# An antibody Fv against a dioxygenase ferredoxin

The target is the ferredoxin subunit of a toluene 1,2-dioxygenase system from Thermaceae.

Target sequence: MWVPVARLEQFENGRLVVRVEGEKTPVLLLYTGEEVFAIADVCTHDKNPLSDGPLDLTPGAETIQCTRHGARFNLRTGKATLPAPRPVKVYPARLEDGQVWLEV

Starting Fv: VH: EVQLVESGGGLVQPGGSLRLSCAASGFTLGKYLIHWVRQAPGQGLEWVAYILPEWDNISYADSVKGRFTISADTSKNTAYLQMNSLRAEDTAVYYCAREAEDDDPYLGLFVFDYWGQGTLVTVSS VL: DIQMTQSPSSLSASVGDRVTITCRASQSIDDDLAWYQQKPGKAPKLLIYSVDTLESGVPSRFSGSRSGTDFTLTISSLQPEDFATYYCQQWDSSTGGYTFGQGTKVEIK

Here is the predicted structure of the unmutated complex.
């Protein structure tokens, strides 16, 4: 089910954290100027929010890094590096007429 | 019911090899962190390794790095521990254990909610 | 690496006694601390996780608490089935490793 969650005007420095009904954790939205990524705003290592983490936007290998212990999460697949043992949840996202939609 | 059943233990000489198996039932092994934890006779518990099979995420304790290899075959719902270059201090009961998850399957609790019965490995000349 | 030191190493107690077991971390850790019970010849059984949360089916006489780097398992009124060895376990968020205390054996007096 696709739900509207945000408008582009709400983003600050390409980032926005939203709460989605039915989801236990906030969702971090990341806008690159071309694409929106959406992931659960939680490091699977220590539950620290990912929202302030450094980004590497190398095309096809985009990641965000947890600031506490440095685990990185792939923005397309959710795949984690150590010390995080589990992937982060990735949400399908689309941008239409300035509106961000997530599939939940 | 959730079950884990270890096998493959036995007596082996120092420098030898053994392969342990952990057959899982009642859950999909590939979706959980599966651990090996060992206990030397009369001693406490020591974590050995884990695998998250679906993602091939693997970690080892320093004491076994380079000698042990954890793996899984999700089609058989089974995890394995290949133990090479065995030493006397590797003598232990080896338990397979499942890491508990929060209600959110992406968040672990970092504790072991189900354990097998253990399989004894004795390294002796 | 974080070391977990349990005390006492063993104790003798009677049915009905209040029993307290302490696990001290060598450094400050998060609330990812668990307690296990192990009887001879059996695998460990999870009692408590996240410092003070009882696993399903664990009797309410078991409780956990924390003061700084000291974590405590309490059995409010010891029962015959509680004679066992108890282990604390933590997860080291800096290394991704799992560490157990050395154990505390609770014996009948």
């Amino acid at each position: 089910m696709w739900v509207p969650v945000a408008r582009l005007e709400q983003f600050e420095n390409g980032r926005l954290v939203v709460r989605v009904e039915g989801e236990k954790t906030p969702v971090l939205l990341l806008y690159t100027g071309e694409e929106v990524f959406a992931i659960a705003d939680v490091c699977t290592h220590d539950k620290n929010p990912l929202s302030d983490g450094p980004l590497d936007l190398t095309p096809g290998a985009e990641t965000i890094q947890c600031t506490r212990h440095g685990a990185r999460f792939n923005l397309r697949t959710g795949k984690a590096t150590l010390p995080a043992p589990r992937p982060v949840k990735v949400y399908p996202a689309r941008l239409e007429d300035g509106q961000v939609w997530l599939e939940v | 019911e959730v079950q884990l059943v270890e096998s493959g233990g036995g007596l082996v000489q120092p420098g030898g090899s053994l392969r342990l198996s952990c057959a899982a039932s009642g859950f999909t092994l590939g979706k959980y962190l599966i651990h090996w934890v060992r206990q030397a006779p009369g001693q406490g518990l020591e974590w050995v390794a884990y695998i998250l099979p679906e993602w091939d995420n693997i970690s080892y304790a320093d004491s076994v790095k380079g000698r042990f290899t954890i793996s899984a075959d999700t089609s058989k719902n089974t995890a394995y521990l290949q133990m090479n270059s065995l030493r006397a201090e590797d003598t232990a009961v080896y338990y397979c254990a499942r890491e508990a998850e929060d209600d959110d399957p992406y968040l672990g609790l970092f504790v072991f909610d189900y354990w097998g019965q253990g399989t004894l490995v004795t390294v002796s000349s | 690496d974080i070391q977990m030191t349990q005390s006492p190493s063993s104790l003798s107690a009677s049915v009905g006694d209040r029993v307290t077991i302490t696990c001290r971390a060598s450094q400050s850790i998060d609330d990812d601390l668990a307690w296990y019970q192990q009887k001879p010849g059996k695998a460990p059984k999870l009692l408590i996780y996240s410092v003070d949360t009882l696993e399903s089916g664990v009797p309410s006489r078991f409780s956990g608490s924390r003061s700084g780097t000291d974590f405590t398992l309490t059995i409010s009124s010891l029962q015959p089935e509680d004679f066992a060895t108890y282990y604390c376990q933590q997860w080291d968020s800096s290394t991704g490793g799992y560490t157990f205390g050395q154990g505390t054996k609770v014996e009948i007096k």

The site is made of target loops. In the starting model, the antibody's heavy chain (HC) covers target P85 through K89, with HC E99 and E101 forming salt bridges to target R86. The light chain (LC) meets target H45, D46 and H69. Numbering is sequential along each chain, and antibody residues always carry HC or LC.

All structures and effects here are computed predictions about the interface, not measurements. Each mutant is compared with its parent, the best design up to that point.

## The heavy-chain loops and the light-chain edge

With HC E101Q/Y106G/G108L, predicted affinity falls sharply. The model cannot place the complex reliably, so explanations rest on the parent's contacts. Glutamine removes the charge paired with target R86, and glycine removes the ring lying on target P87, V88 and K89. Leucine adds bulk near target K47 and R86. Any of these could contribute.

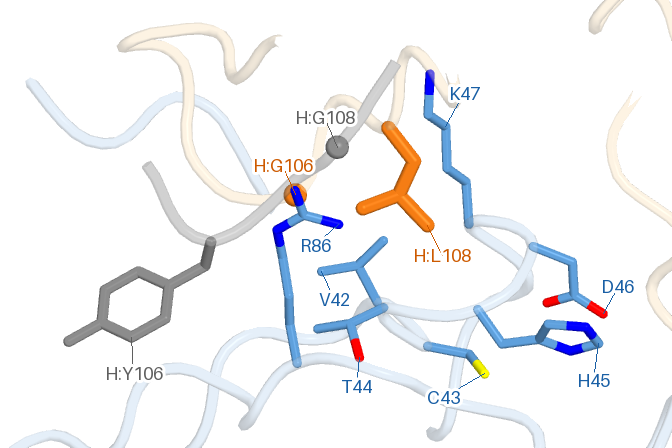
HC Y106G/G108L laid onto the parent's pose near target V42 through K47 and R86, with old side chains gray, new ones orange and target residues blue. In every panel, a dashed line is a polar contact in that particular model; the text counts only contacts that most of the models share.

HC L52I/G108L is disfavored by the calculation, again without a dependable pose. In the parent, HC L52 rests against target R86, and isoleucine moves its branch closer to the backbone. HC G108L recurs, hinting that this position has little room, though neither mutant isolates it.

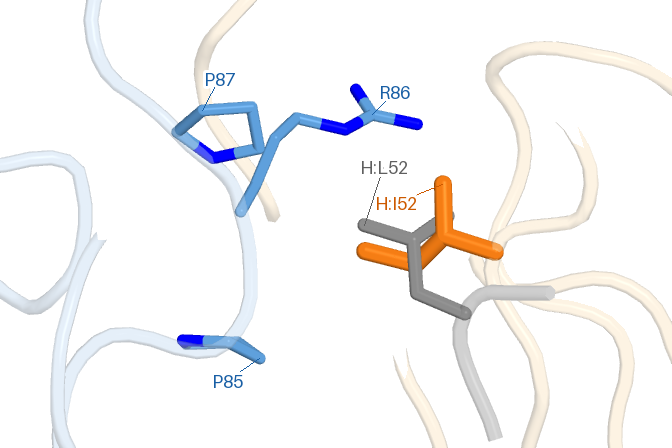
HC L52I beside target P85, R86 and P87.

The combination of HC G108D and LC G96P is less likely to bind, by the model, and its placement is uncertain. The original glycines only graze the target, HC G108 at K47 and R86, and LC G96 at P83. Aspartate might seem suited to basic neighbors, but both substitutions restrict the backbone, which may disturb the loops.

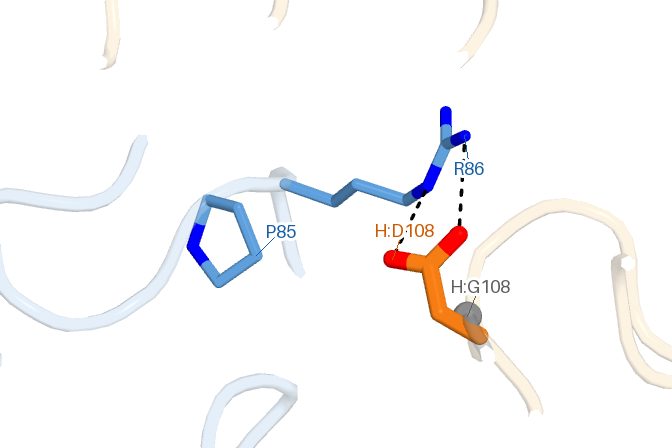
HC G108D near target P85 and R86.

The modelled interface deteriorates with HC L107A and LC S93K, and no reliable pose emerges. Alanine shortens the side chain that covers target V42. Lysine puts a long cation where serine hydrogen-bonds to target H69 and, through a backbone bond, H45. Lost hydrophobic contact and crowding are both plausible.

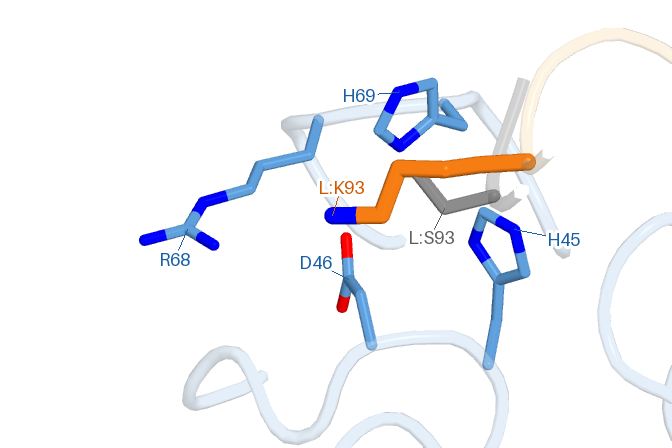
LC S93K with target H45, D46, R68 and H69.

Predicted affinity also falls for HC Y50W/D104H, which the model cannot dock with confidence. HC Y50 sits against target P85, where a larger ring may not fit. HC D104 only brushes target K24, so its replacement removes little direct contact.

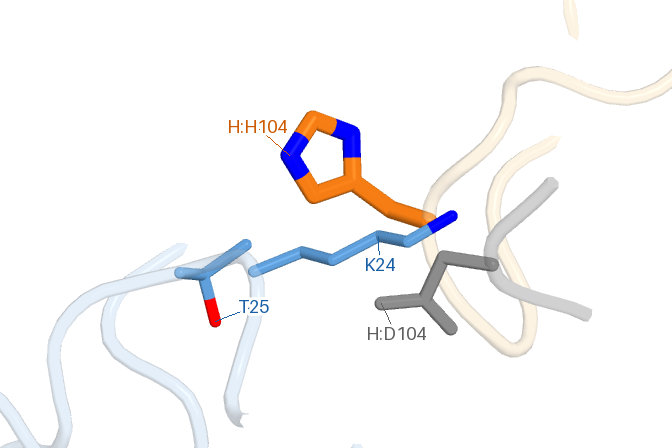
HC D104H near target K24 and T25.

The calculation disfavors HC L33V with LC T95S and leaves the pose unresolved. Both substitutions trim a side chain. HC L33 lies against target P85 and R86, which valine may struggle to reach, while LC T95 makes only glancing contact with target P83.

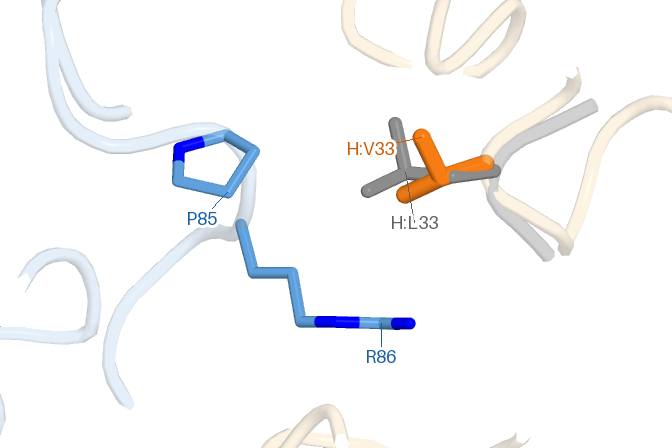
HC L33V beside target P85 and R86.

## The flanks at target K24 and H45

With HC D103E and LC S93G, predicted affinity rises. The longer glutamate forms a salt bridge with target K24, which aspartate hardly reached. Glycine keeps the backbone hydrogen bond to target H45 but gives up serine's packing there and its bond to target H69. Elsewhere, HC W55 gains contact with target T77, and HC E101 loses its salt bridge to target R86. The added reach may help, although the substitutions are not tested separately. Both pass into the new parent.

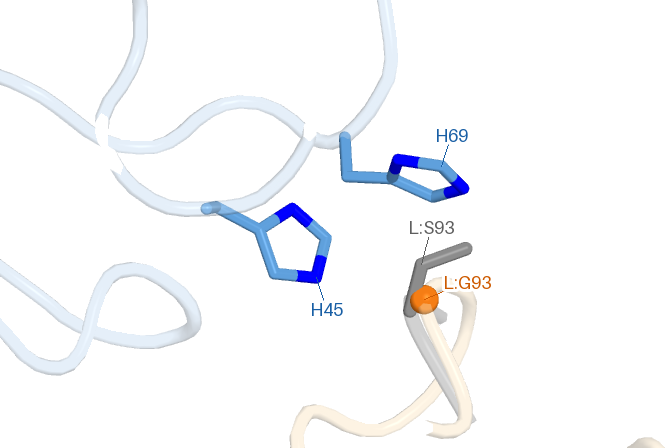
LC S93G beside target H45 and H69.

HC D104N/Y106W improves the modelled interface and is carried forward. Asparagine settles against target K24, where aspartate had no steady contact. Tryptophan covers the same target P87, V88 and K89 as tyrosine, and its broader ring plausibly suits their nonpolar atoms. The gain comes despite the loss of the HC E103 salt bridge and of the HC W55 contact with target T77.

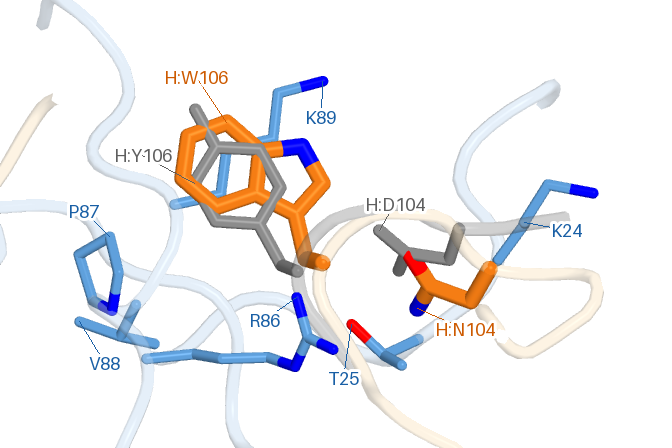
HC D104N/Y106W with target K24, T25 and R86 through K89.

HC Y50W/E103L with LC G93S is much less likely to bind, by the model, and has no trustworthy pose. Tryptophan again enlarges the ring next to target P85, possibly crowding it. Leucine removes a negative charge near target K24, and serine restores a side chain beside target H45. Their separate effects are unknown.

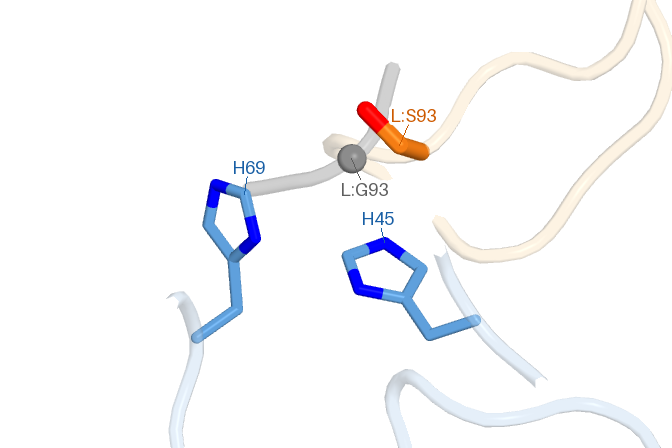
LC G93S near target H45 and H69.

## Around target P85 and R86

The calculation favors HC L52I/L109Y/F110L, which becomes the parent. Isoleucine contacts target P85, where leucine contacted R86. Tyrosine gives HC 109 a new contact with target K47, plausibly a ring against the lysine's hydrocarbon chain. At HC 110, contact shifts from target H45 to P85, a suitable nonpolar partner for leucine.

The changes spread. HC K31 gains a backbone hydrogen bond to target R86, and LC D30 now touches and hydrogen-bonds to target H69. HC L33 loses its packing on target R86, HC Y50 its packing on P85, and HC W55 its backbone bond to K79. Since HC L52I is accommodated here, its earlier result may reflect its pairing with HC G108L.

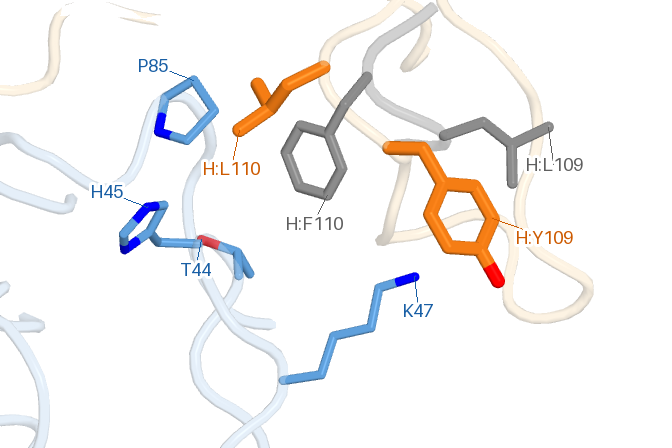
HC L109Y/F110L with target T44, H45, K47 and P85.

HC Y32Q alone raises predicted affinity and is kept. Tyrosine only skims target R86, and glutamine has no consistent target contact, so the contacts do not explain the gain.

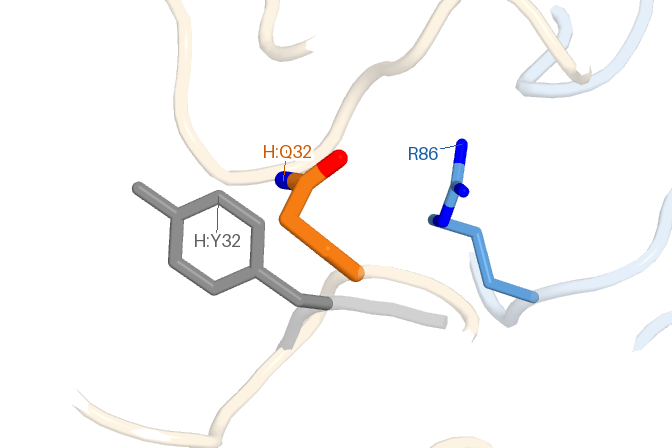
HC Y32Q near target R86.

The modelled interface deteriorates greatly with HC K31I/I52Q. HC 31 loses its backbone hydrogen bond to target R86. Polar glutamine at HC 52 touches target P87 in place of P85 and R86, both of which isoleucine covers in this parent. HC W55 also leaves target R86. New packing by HC L33 on target R86 and LC W91 on target P83 apparently cannot compensate.

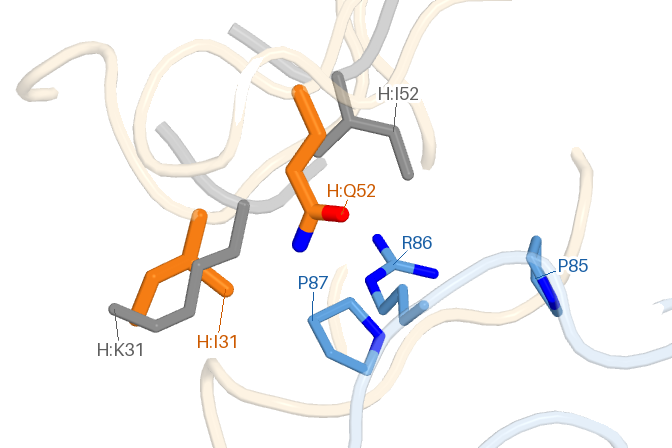
HC K31I/I52Q beside target P85, R86 and P87.

For HC W55N/E103R/G108S, predicted affinity drops steeply, and the model finds no convincing arrangement. Asparagine removes the large ring over target R86 and P87, while arginine brings a like charge toward target K24. Serine replaces a glycine that now has a backbone hydrogen bond to target K47. Each replacement of HC G108 has been disfavored, though always alongside other substitutions.

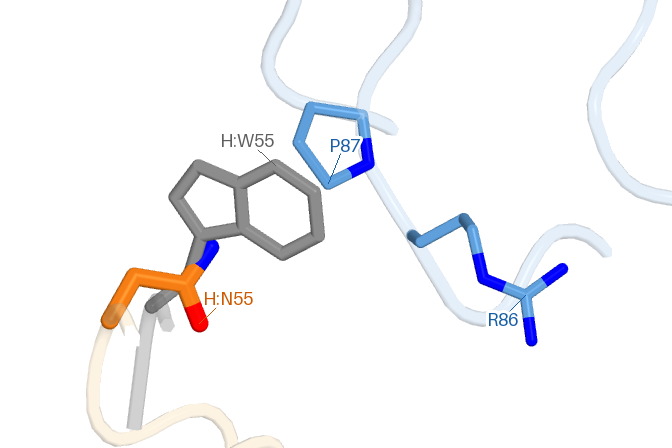
HC W55N laid onto the parent's pose near target R86 and P87.

HC Q32Y/L33Y with LC D32Y is strongly disfavored, with no reliable pose. HC Q32Y undoes a favored substitution, and HC L33Y adds bulk at the edge of target P85 and R86. LC D32Y removes the carboxylate that hydrogen-bonds to target H45. The added rings may be too large to accommodate.

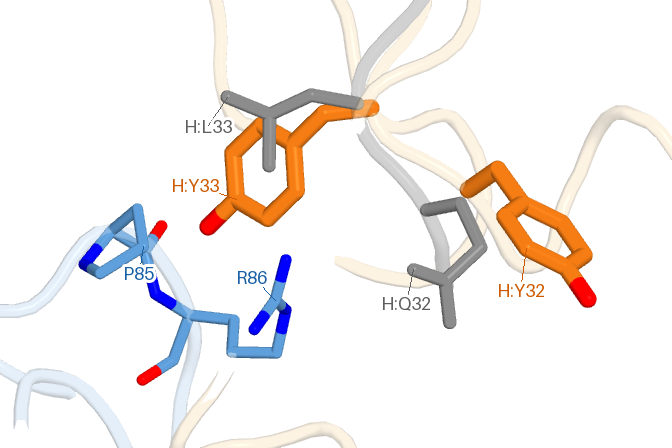
HC Q32Y/L33Y laid onto the parent's pose near target P85 and R86.

By the model, HC L33R/Y50Q is far less likely to bind. Both original residues touch the target only lightly in the parent. Arginine gains a hydrogen bond to the target P85 backbone but brings its positive charge close to target R86, while glutamine makes no steady contact. HC N57 loses its bond to the target P85 backbone, and LC W91 trades its bond to the target P83 backbone for packing. Repulsion and these lost bonds probably outweigh the new one.

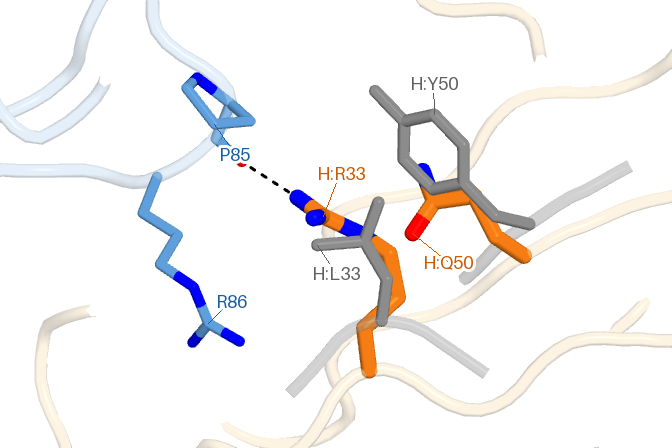
HC L33R/Y50Q beside target P85 and R86.

## The P87 to K89 stretch and the H45 loop

Predicted affinity falls a long way with HC I52Y/W106Y. Tyrosine at HC 52 covers target R86 and P87 instead of P85 and R86. HC W55 loses target R86, although HC Y50 gains P85 and LC W91 gains packing on P83. At HC 106, tyrosine keeps target K89 but loses P87 and V88. It reached that whole stretch in the starting design, so the larger residue at HC 52 may share responsibility.

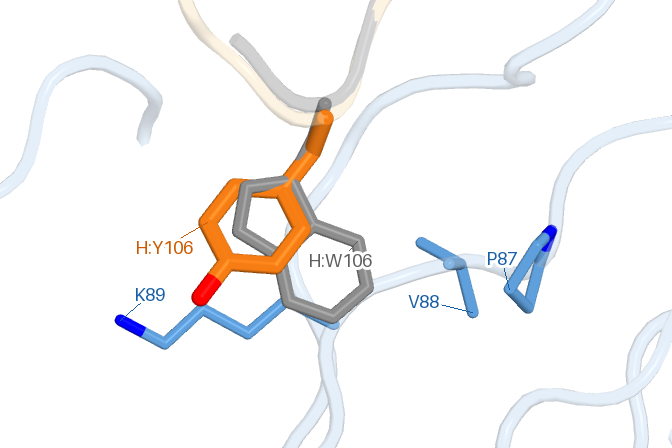
HC W106Y with target P87, V88 and K89.

LC D32E leaves predicted affinity essentially unchanged, and the parent is retained. Glutamate preserves the hydrogen bond to target H45 and adds some packing against it. Either length of acidic side chain seems to serve.

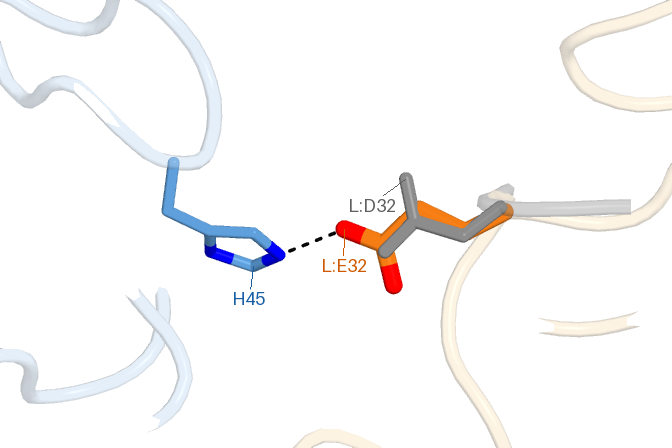
LC D32E beside target H45.

The calculation heavily disfavors HC E99I/Y109W and cannot settle on a pose. Isoleucine cannot form the salt bridge that glutamate makes with target R86, and tryptophan enlarges the ring against target K47. Leaving the arginine without its partner is a plausible cause, but crowding may contribute.

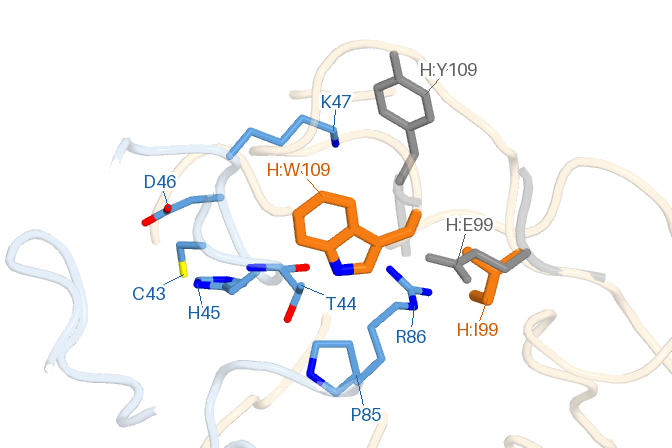
HC E99I/Y109W laid onto the parent's pose near target C43 through K47, P85 and R86.

## What the target asks of a binder

The best design carries HC Y32Q/L52I/D103E/D104N/Y106W/L109Y/F110L and LC S93G. Its predicted affinity is far above that of the starting design, and its interface is modelled with confidence.

Best design: VH: EVQLVESGGGLVQPGGSLRLSCAASGFTLGKQLIHWVRQAPGQGLEWVAYIIPEWDNISYADSVKGRFTISADTSKNTAYLQMNSLRAEDTAVYYCAREAEDENPWLGYLVFDYWGQGTLVTVSS VL: DIQMTQSPSSLSASVGDRVTITCRASQSIDDDLAWYQQKPGKAPKLLIYSVDTLESGVPSRFSGSRSGTDFTLTISSLQPEDFATYYCQQWDGSTGGYTFGQGTKVEIK

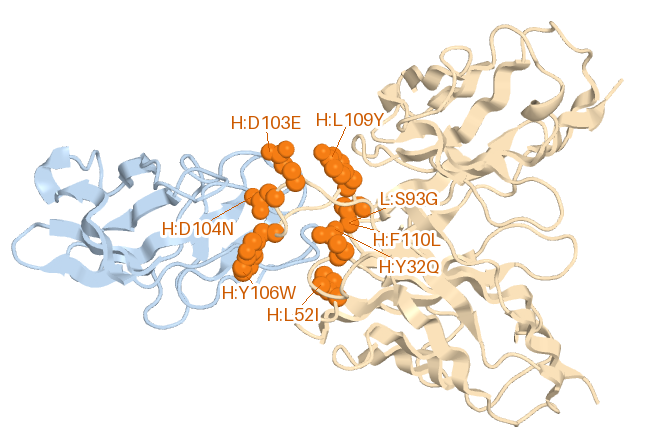
The whole final complex, with the target pale blue, the binder pale orange and side chains that differ from the start as orange spheres.

The predictions favor nonpolar cover along target P85 through K89: aliphatic HC I52 and L110 at P85, and broad rings at HC W55 and W106 over R86 through K89. Polar partners complete this patch. Acidic HC E99 pairs with target R86, HC K31 makes a backbone hydrogen bond to it, and HC N57 bonds to the target P85 backbone.

Along target V42 to K47, the favored arrangement is hydrophobic HC L107, glycine at HC 108 and aromatic HC Y109. Acidic LC D30 and D32 hydrogen-bond to target H69 and H45, respectively. LC W91 lies against target L82 and P85 and bonds to the P83 backbone, while neutral HC N104 meets target K24.

The calculations argue against positive charge near target R86 or K24, extra bulk at HC 33, 50, 52 and 108, and removal of the HC 55 and 106 rings or the HC 99 charge. Most of these preferences are inferred from combined substitutions, so they are firmer as a pattern than at any single position.